Nanobody variants against a Rhizobium MIP18 family-like protein

Target, a MIP18 family-like domain-containing protein from Rhizobium: MTTPQPITDSVVLLALRTIHDPEIGTDIVELGLIYQVEIQPDAAVRIVMTTTTRACPASAFIADAVRERLGTIPGIGRITVDLVYEPPWSPDMIGRLVA

Starting binder, a nanobody of 113 residues: QVQLVESGGGLVQPGRSLRLSCAASGYTGSILLAAWYRQAPGKQRELVASIMLSGHANYADSVKGRFTISRDNGKNTVYLQMNSLKPEDTAVYYCNVNVLGYWGQGTQVTVSS

The predicted pose of the binder on its target:
């Protein structure tokens, strides 16, 4: 392989699957915490995500882990992580956010 | 430069149906969760339905059994099928796939006899 892999939603989601919720132990993609992956032409990436509870102290930890993990992807630009609570997360999202 | 364009609204009699569409453009990436909201005059926006990339959907109690959210991942389009419409469904309907501030103009749905 002689060229860097382009920044795609698949690359980003694969990286995010390495981050596990410290309370539940399931990766944050499987847990249904990732609502949107937006990739800009300059390789800037915006993640819209939630947490299992609104006031969870682990929220900042998970958001920081997302920034850190994505920051290791070669060629990635500016990373924005937005925590949202609408629509509210529910257990129904586990294993169902992606096909 | 993400753009969301809602369409399909109109004036209908109670008991009739409408199908709303939301097309997203200027977007690269995955929309894992998409939603329809509505806002009646003088009220806050409320969540009507959401759908995950997997196809799993959730609904507000007031619309369960009458509304169906769906998506066409190949066209990056989200739909809201609204059956058995009631006057209380009158609102501007918005799709939203980015809750932090990108709202379209919405599409007006008016249900009156």
């Amino acid at each position: 392989m002689t060229t860097p892999q382009p920044i795609t939603d698949s690359v980003v989601l694969l990286a995010l699957r390495t981050i596990h919720d410290p309370e539940i132990g399931t990766d944050i993609v499987e847990l249904g915490l990732i609502y949107q992956v937006e990739i800009q032409p300059d390789a800037a990436v915006r993640i819209v995500m939630t947490t299992t509870t609104r006031a969870c102290p682990a929220s900042a930890f998970i958001a920081d882990a997302v920034r850190e993990r994505l920051g290791t992807i070669p060629g990635i630009g500016r990373i924005t992580v937005d925590l949202v609570y609408e629509p509210p997360w529910s257990p129904d999202m586990i294993g169902r956010l992606v096909a | 430069q993400v753009q969301l364009v809602e369409s399909g609204g109109g004036l209908v009699q109670p008991g009739r149906s409408l199908r709303l569409s939301c097309a997203a453009s200027g977007y690269t990436g995955s929309i894992l969760l998409a939603a329809w909201y509505r806002q009646a005059p003088g009220k806050q926006r409320e969540l009507v339905a959401s759908i995950m990339l997997s196809g799993h959907a959730n609904y507000a109690d007031s619309v369960k059994g009458r509304f169906t959210i769906s998506r066409d991942n190949g066209k990056n389009t989200v739909y809201l099928q609204m059956n058995s419409l009631k006057p209380e469904d009158t609102a501007v309907y918005y799709c939203n796939v980015n809750v932090l501030g990108y709202w379209g103009q919405g599409t007006q749905v008016t249900v009156s006899s």

The site includes the target's strand from Y35 to Q40, the nearby D9 and R46, the stretch from D82 to P87, and the tail from D92 to A99. The binder's CDR1 forms backbone hydrogen bonds with the strand, CDR2 lies against the tail, and CDR3 reaches R46, D82, V84 and E86. Numbering runs sequentially along each chain, without an antibody scheme.

All structures and binding effects here are computed, and none is an experimental finding. Each variant is built on and compared with the best design so far, called the parent.

If the H56Y variant were made, would it lose grip on the target?

Prediction: No, its grip would tighten. The binder's H56, in CDR2, rests against the target's R96. Tyrosine keeps that contact, adds a hydrogen bond to R96 and reaches the target's D92. A longer ring with a polar tip seems well suited to this charged patch. The variant becomes the parent.

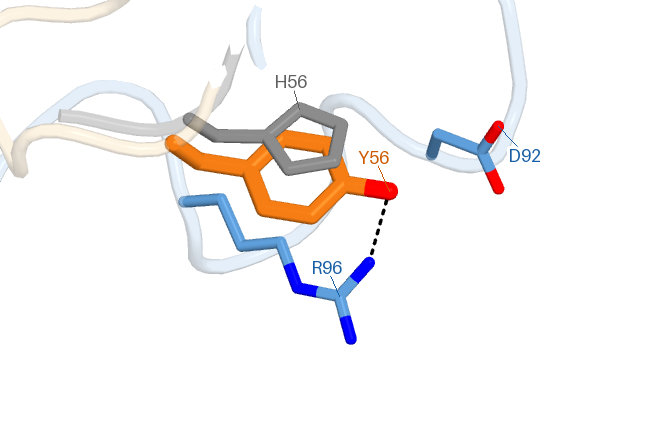
H56Y beside the target's D92 and R96, with the old side chain gray, the new one orange and target residues blue. The close-ups each come from a single predicted structure, whose polar contacts are dashed; some don't hold up in repeat predictions, and the text doesn't count them.

Would S54N likely compromise the hold of the binder on the target?

Prediction: Yes, and severely. The parent's S54, in CDR2, hydrogen-bonds to the backbone of the target's R96 and pairs backbone to backbone with L97. With asparagine, the binder has no reliable modelled position. The larger side chain may not fit this close approach with the surrounding residues as they are. The parent stays.

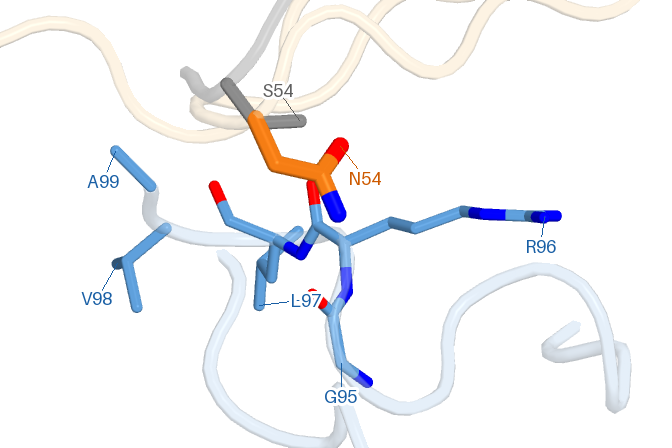
S54N laid onto the parent's pose, near target residues G95 to A99.

Would the S30P variant hurt the binder's grip on the target?

Prediction: Yes, it would weaken binding greatly. In CDR1, S30 hydrogen-bonds to the target's D9 and pairs its backbone with V37. Proline has neither a hydroxyl nor a backbone NH, so it could disrupt both links. No convincing complex emerges, and the edit is dropped.

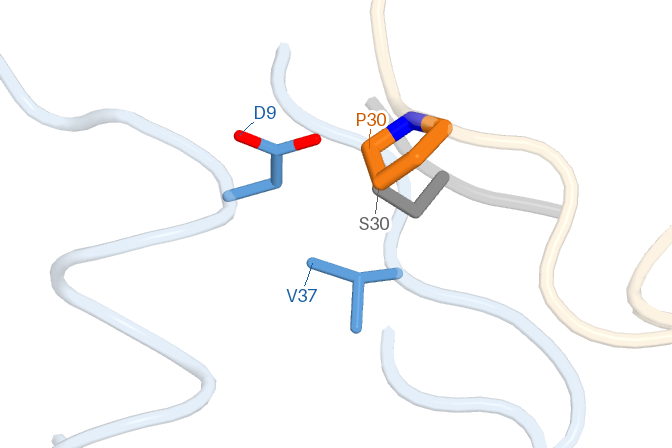
S30P laid onto the parent's pose, beside the target's D9 and V37.

Characterise the effect of Y56R on binding to the target.

Prediction: Strongly unfavourable; binding suffers. The edit removes the ring that lies against the target's D92 and R96, and the binder's placement becomes uncertain. Arginine could in principle pair with D92, but it also brings positive charge next to R96, and its flexible chain is probably a poor substitute for a ring. Y56 stays.

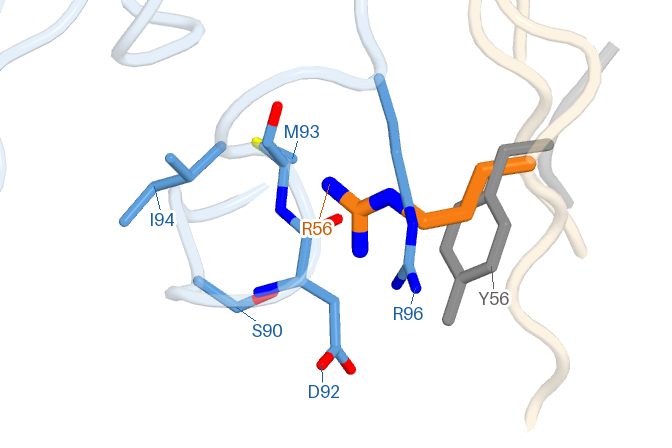
Y56R laid onto the parent's pose, near the target's D92, M93 and R96.

If a variant with G29S, A34M and S54N were made, would it lose grip on the target?

Prediction: Yes, its grip would loosen sharply. In the parent's CDR1, G29 only grazes the target's D9, V37 and I39, and A34 makes no lasting contact. The variant has no dependable docked arrangement. S54N is already very damaging alone in this parent, so the other edits cannot be judged, except that they do not rescue it. None is kept.

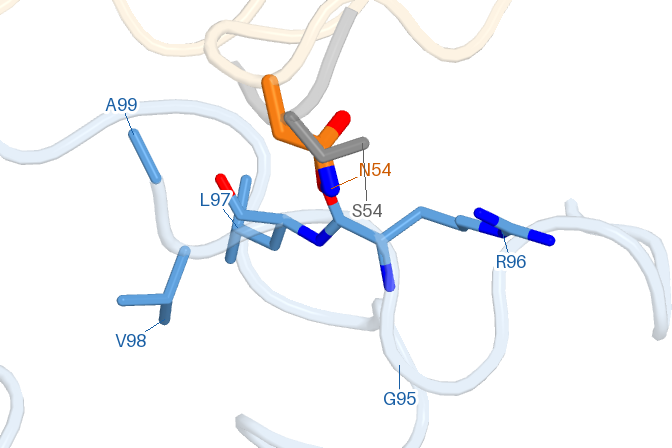
S54N, one of this variant's edits, near target residues G95 to A99.

Would L33K with L100Y likely compromise the binder's hold?

Prediction: Yes, very substantially. The parent's L33, in CDR1, pairs with the backbone of the target's Y35 and nestles against Y35 and P87, while L100 in CDR3 touches D82. Lysine would put a charge against nonpolar rings, and tyrosine would add bulk near D82. Either could explain why the variant finds no settled position, and both are discarded.

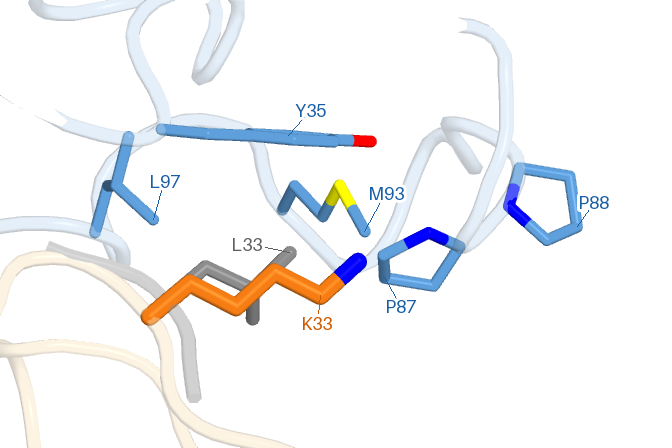
L33K laid onto the parent's pose, near the target's Y35, P87 and L97.

Would the N98H variant hurt the binder's grip?

Prediction: No, binding should hold about steady. In this parent, N98 of CDR3 only brushes the target's V48, V84 and E86. Histidine sits against V48 and hydrogen-bonds to the backbone of E86, while its own backbone bonds to R46. However, the binder's L100 loses contact with D82, so gains and losses may cancel. The parent keeps N98.

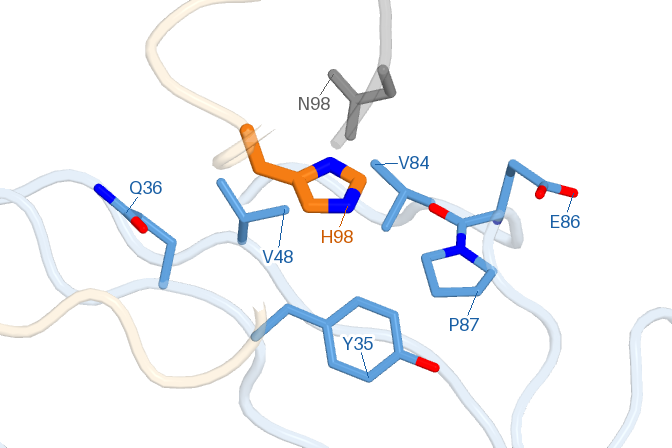
N98H with the parent laid onto the variant's pose, near the target's V48, V84 and E86.

Characterise the combined effect of G29S, A34M and N98D on binding.

Prediction: Unfavourable; binding suffers. None of the replaced residues makes a firm contact in the parent, so lost contacts do not explain why the modelled complex becomes unreliable. Aspartate might be repelled by the target's E86, or the larger CDR1 residues might disturb their loop. The causes cannot be separated, and the parent stays.

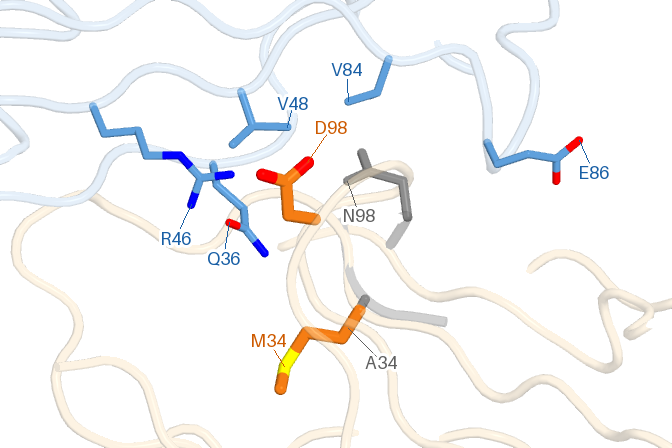
N98D and A34M laid onto the parent's pose, with the target's Q36, R46, V48 and E86.

If the G29M variant were made, would it lose grip on the target?

Prediction: Yes, its grip would loosen, and its position on the target is unclear. G29 hardly touches the target itself, but it lies between the binder's T28 and S30, which in the starting design pair with the backbone of the target's I39 and V37. Glycine may allow a loop shape or close fit that methionine does not. G29 stays.

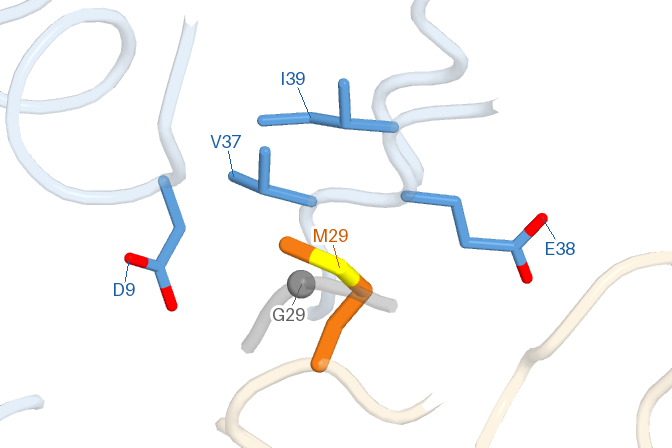
G29M beside the target's D9, V37, E38 and I39.

Would S30F, L100T and Y102S together likely compromise the binder's hold?

Prediction: Yes, the hold would probably weaken. Phenylalanine cannot reproduce the side-chain hydrogen bond from S30 to the target's D9. In CDR3, threonine shortens the residue touching D82, and serine replaces a ring that only skims R46. No trustworthy pose results. Losing S30 is a plausible cause, as with S30P, but it is not isolated here. All three edits are dropped.

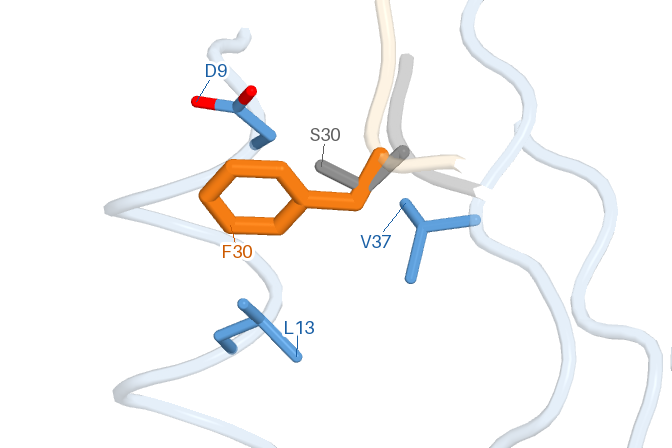
S30F, one of this variant's edits, near the target's D9, L13 and V37.

Would the S54Y variant hurt the binder's grip?

Prediction: Yes, it would weaken binding drastically. Tyrosine has a hydroxyl, as serine does, but carries it on a large ring that is unlikely to fit where the binder's S54 meets the backbone of the target's R96 and L97. The variant cannot be placed with confidence and is set aside.

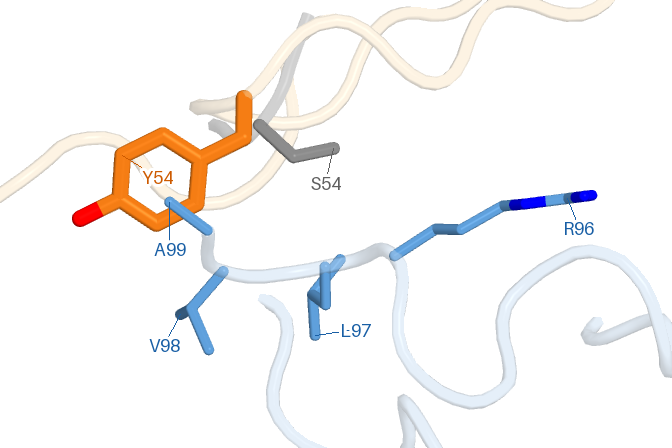
S54Y laid onto the parent's pose, near target residues R96 to A99.

Characterise the effect of Y56Q on binding.

Prediction: Strongly unfavourable; binding suffers, and no clear pose remains. Glutamine can form hydrogen bonds but lacks the flat ring that Y56 presents to the target's D92 and R96. Since histidine is workable and arginine is also very damaging, the ring seems to matter more than hydrogen bonding alone. The parent is unchanged.

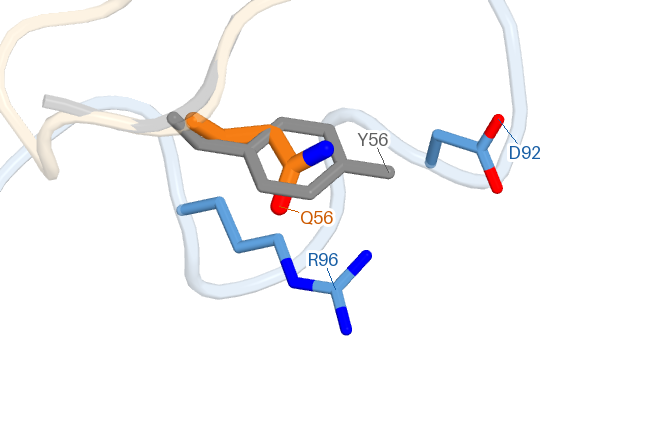
Y56Q laid onto the parent's pose, beside the target's D92 and R96.

If a variant with M52S, S54N and V99P were made, would it lose grip on the target?

Prediction: No, its grip would tighten greatly. In CDR2, M52 lies against the target's M93, R96 and L97. The smaller serine still touches L97 and hydrogen-bonds to the backbone of R96. N54 now bonds to the backbone of the target's G95, R96 and V98. In CDR3, proline meets the target's V84, where V99 has no steady contact in the parent.

Elsewhere, the binder's V2, Y37 and V97 gain contact with the target's E38, E86 and Q36, respectively. The binder's L32 leaves the target's V98, and L53 and Y56 lose their hydrogen bonds to L97 and R96.

S54N is very damaging alone, so its effect evidently depends on its companions. Shrinking residue 52 may let the loop accommodate asparagine, and proline may stiffen CDR3, but no single edit can take the credit. This variant becomes the parent.

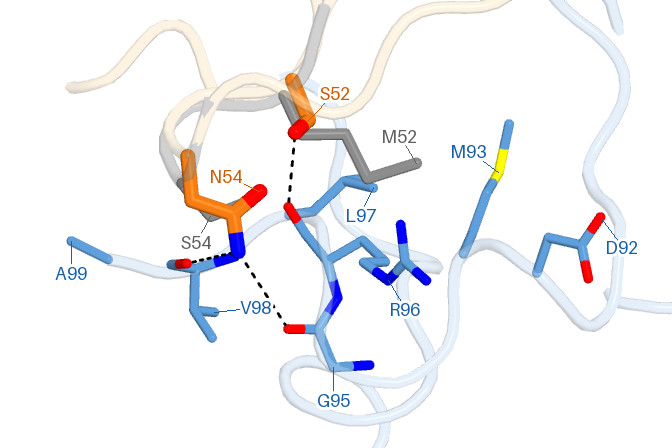
S54N and M52S beside the target's M93 and residues G95 to A99.

Would G29R likely compromise the binder's hold?

Prediction: Yes, severely. Unlike glycine, arginine lies against the target's Q36 and E38 and forms a salt bridge with E38, though it also nears the like-charged R46. The binder's Y27 and I31 pick up contacts, but Y27 and N54 lose hydrogen bonds to the backbone of the target's V37 and V98. Since uncharged methionine is also harmful here, a disturbed loop fit is a likelier common cause than repulsion. The edit is dropped.

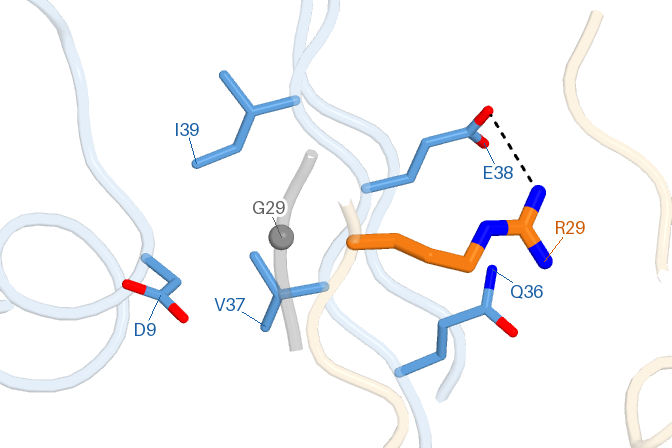
G29R near the target's Q36, V37 and E38.

Would a variant with G29L and L53Y hurt the binder's grip?

Prediction: Yes, it would weaken binding greatly. Leucine at 29 reaches the target's Q36 and E38, and the binder's L32 gains contact with L13. Yet Y27 again loses its bond to the target's V37. In CDR2, Y53 gives up leucine's contact with the target's A99, and S52 loses its links to R96 and L97. Both loops seem to be unsettled, so either edit may contribute. Neither is kept.

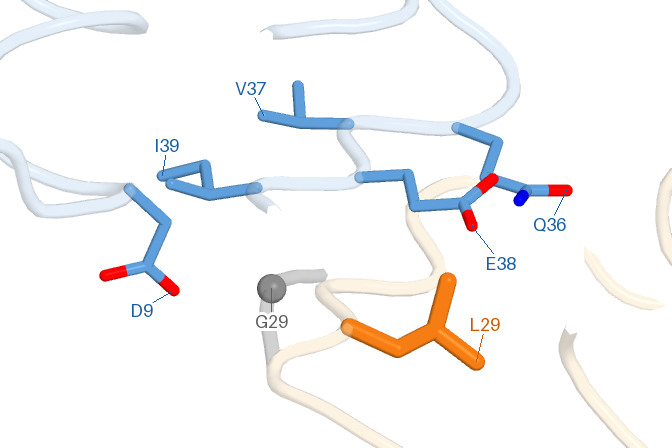
G29L, one of this variant's edits, near the target's Q36, V37 and E38.

Characterise the combined effect of S50M and N54G on binding.

Prediction: Favourable; binding improves. At position 50 in CDR2, both residues touch the target's P87, but methionine offers its ring more nonpolar surface. Glycine gives up the side-chain hydrogen bonds of N54 and pairs backbone to backbone with the target's L97. The binder's L32 regains contact with the target's V98, and Y56 reaches M93. The loop may settle more closely against the tail, although the two edits cannot be credited separately. Both are kept.

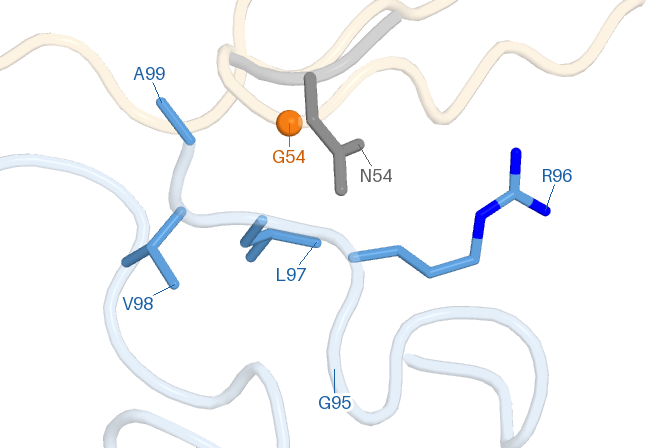
N54G, one of this variant's edits, near target residues G95 to A99.

This variant is the best overall. It differs from the start by S50M, M52S, S54G, H56Y and V99P, has a confidently modelled interface, and is predicted to bind far better.

Final binder: QVQLVESGGGLVQPGRSLRLSCAASGYTGSILLAAWYRQAPGKQRELVAMISLGGYANYADSVKGRFTISRDNGKNTVYLQMNSLKPEDTAVYYCNVNPLGYWGQGTQVTVSS

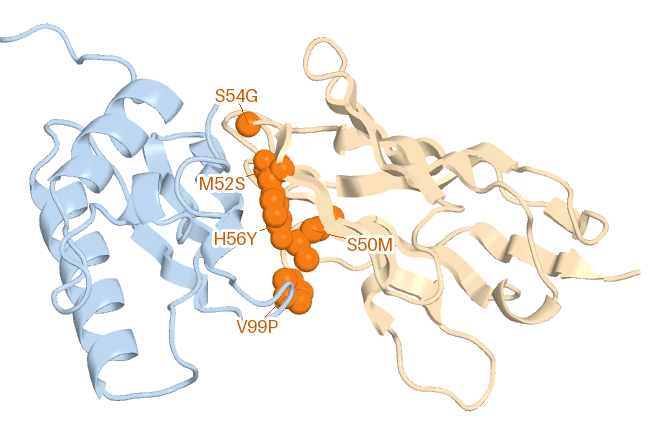
The final complex, with the target pale blue, the binder pale orange and side chains that differ from the start shown as orange spheres.

The predictions favour a binder that hydrogen-bonds to the target's backbone along both the strand and the tail. In CDR1, T28, S30, L32 and L33 pair with the strand. The preferred residues include glycine at 29, serine at 30 facing the target's D9, and leucines at 32 and 33 covering the nonpolar surface around Y35, P87 and L97.

At the tail, the predictions favour an aromatic residue at binder position 56, with tyrosine the best tried, against the target's D92 and R96. Small residues at 52 and 54 lie against R96 and L97, with L53 touching A99. M50 on the target's P87 and P99 on V84 complete the best combination, though neither is tested alone.

The predictions argue against side chains at 29, even one that makes a salt bridge, and against proline at 30, a bulky ring at 54, or arginine or glutamine at 56. Lysine at 33 and phenylalanine at 30 are suspect but appear only in combinations. Asparagine at 54 is disfavoured alone and appears in an improved design only alongside M52S and V99P.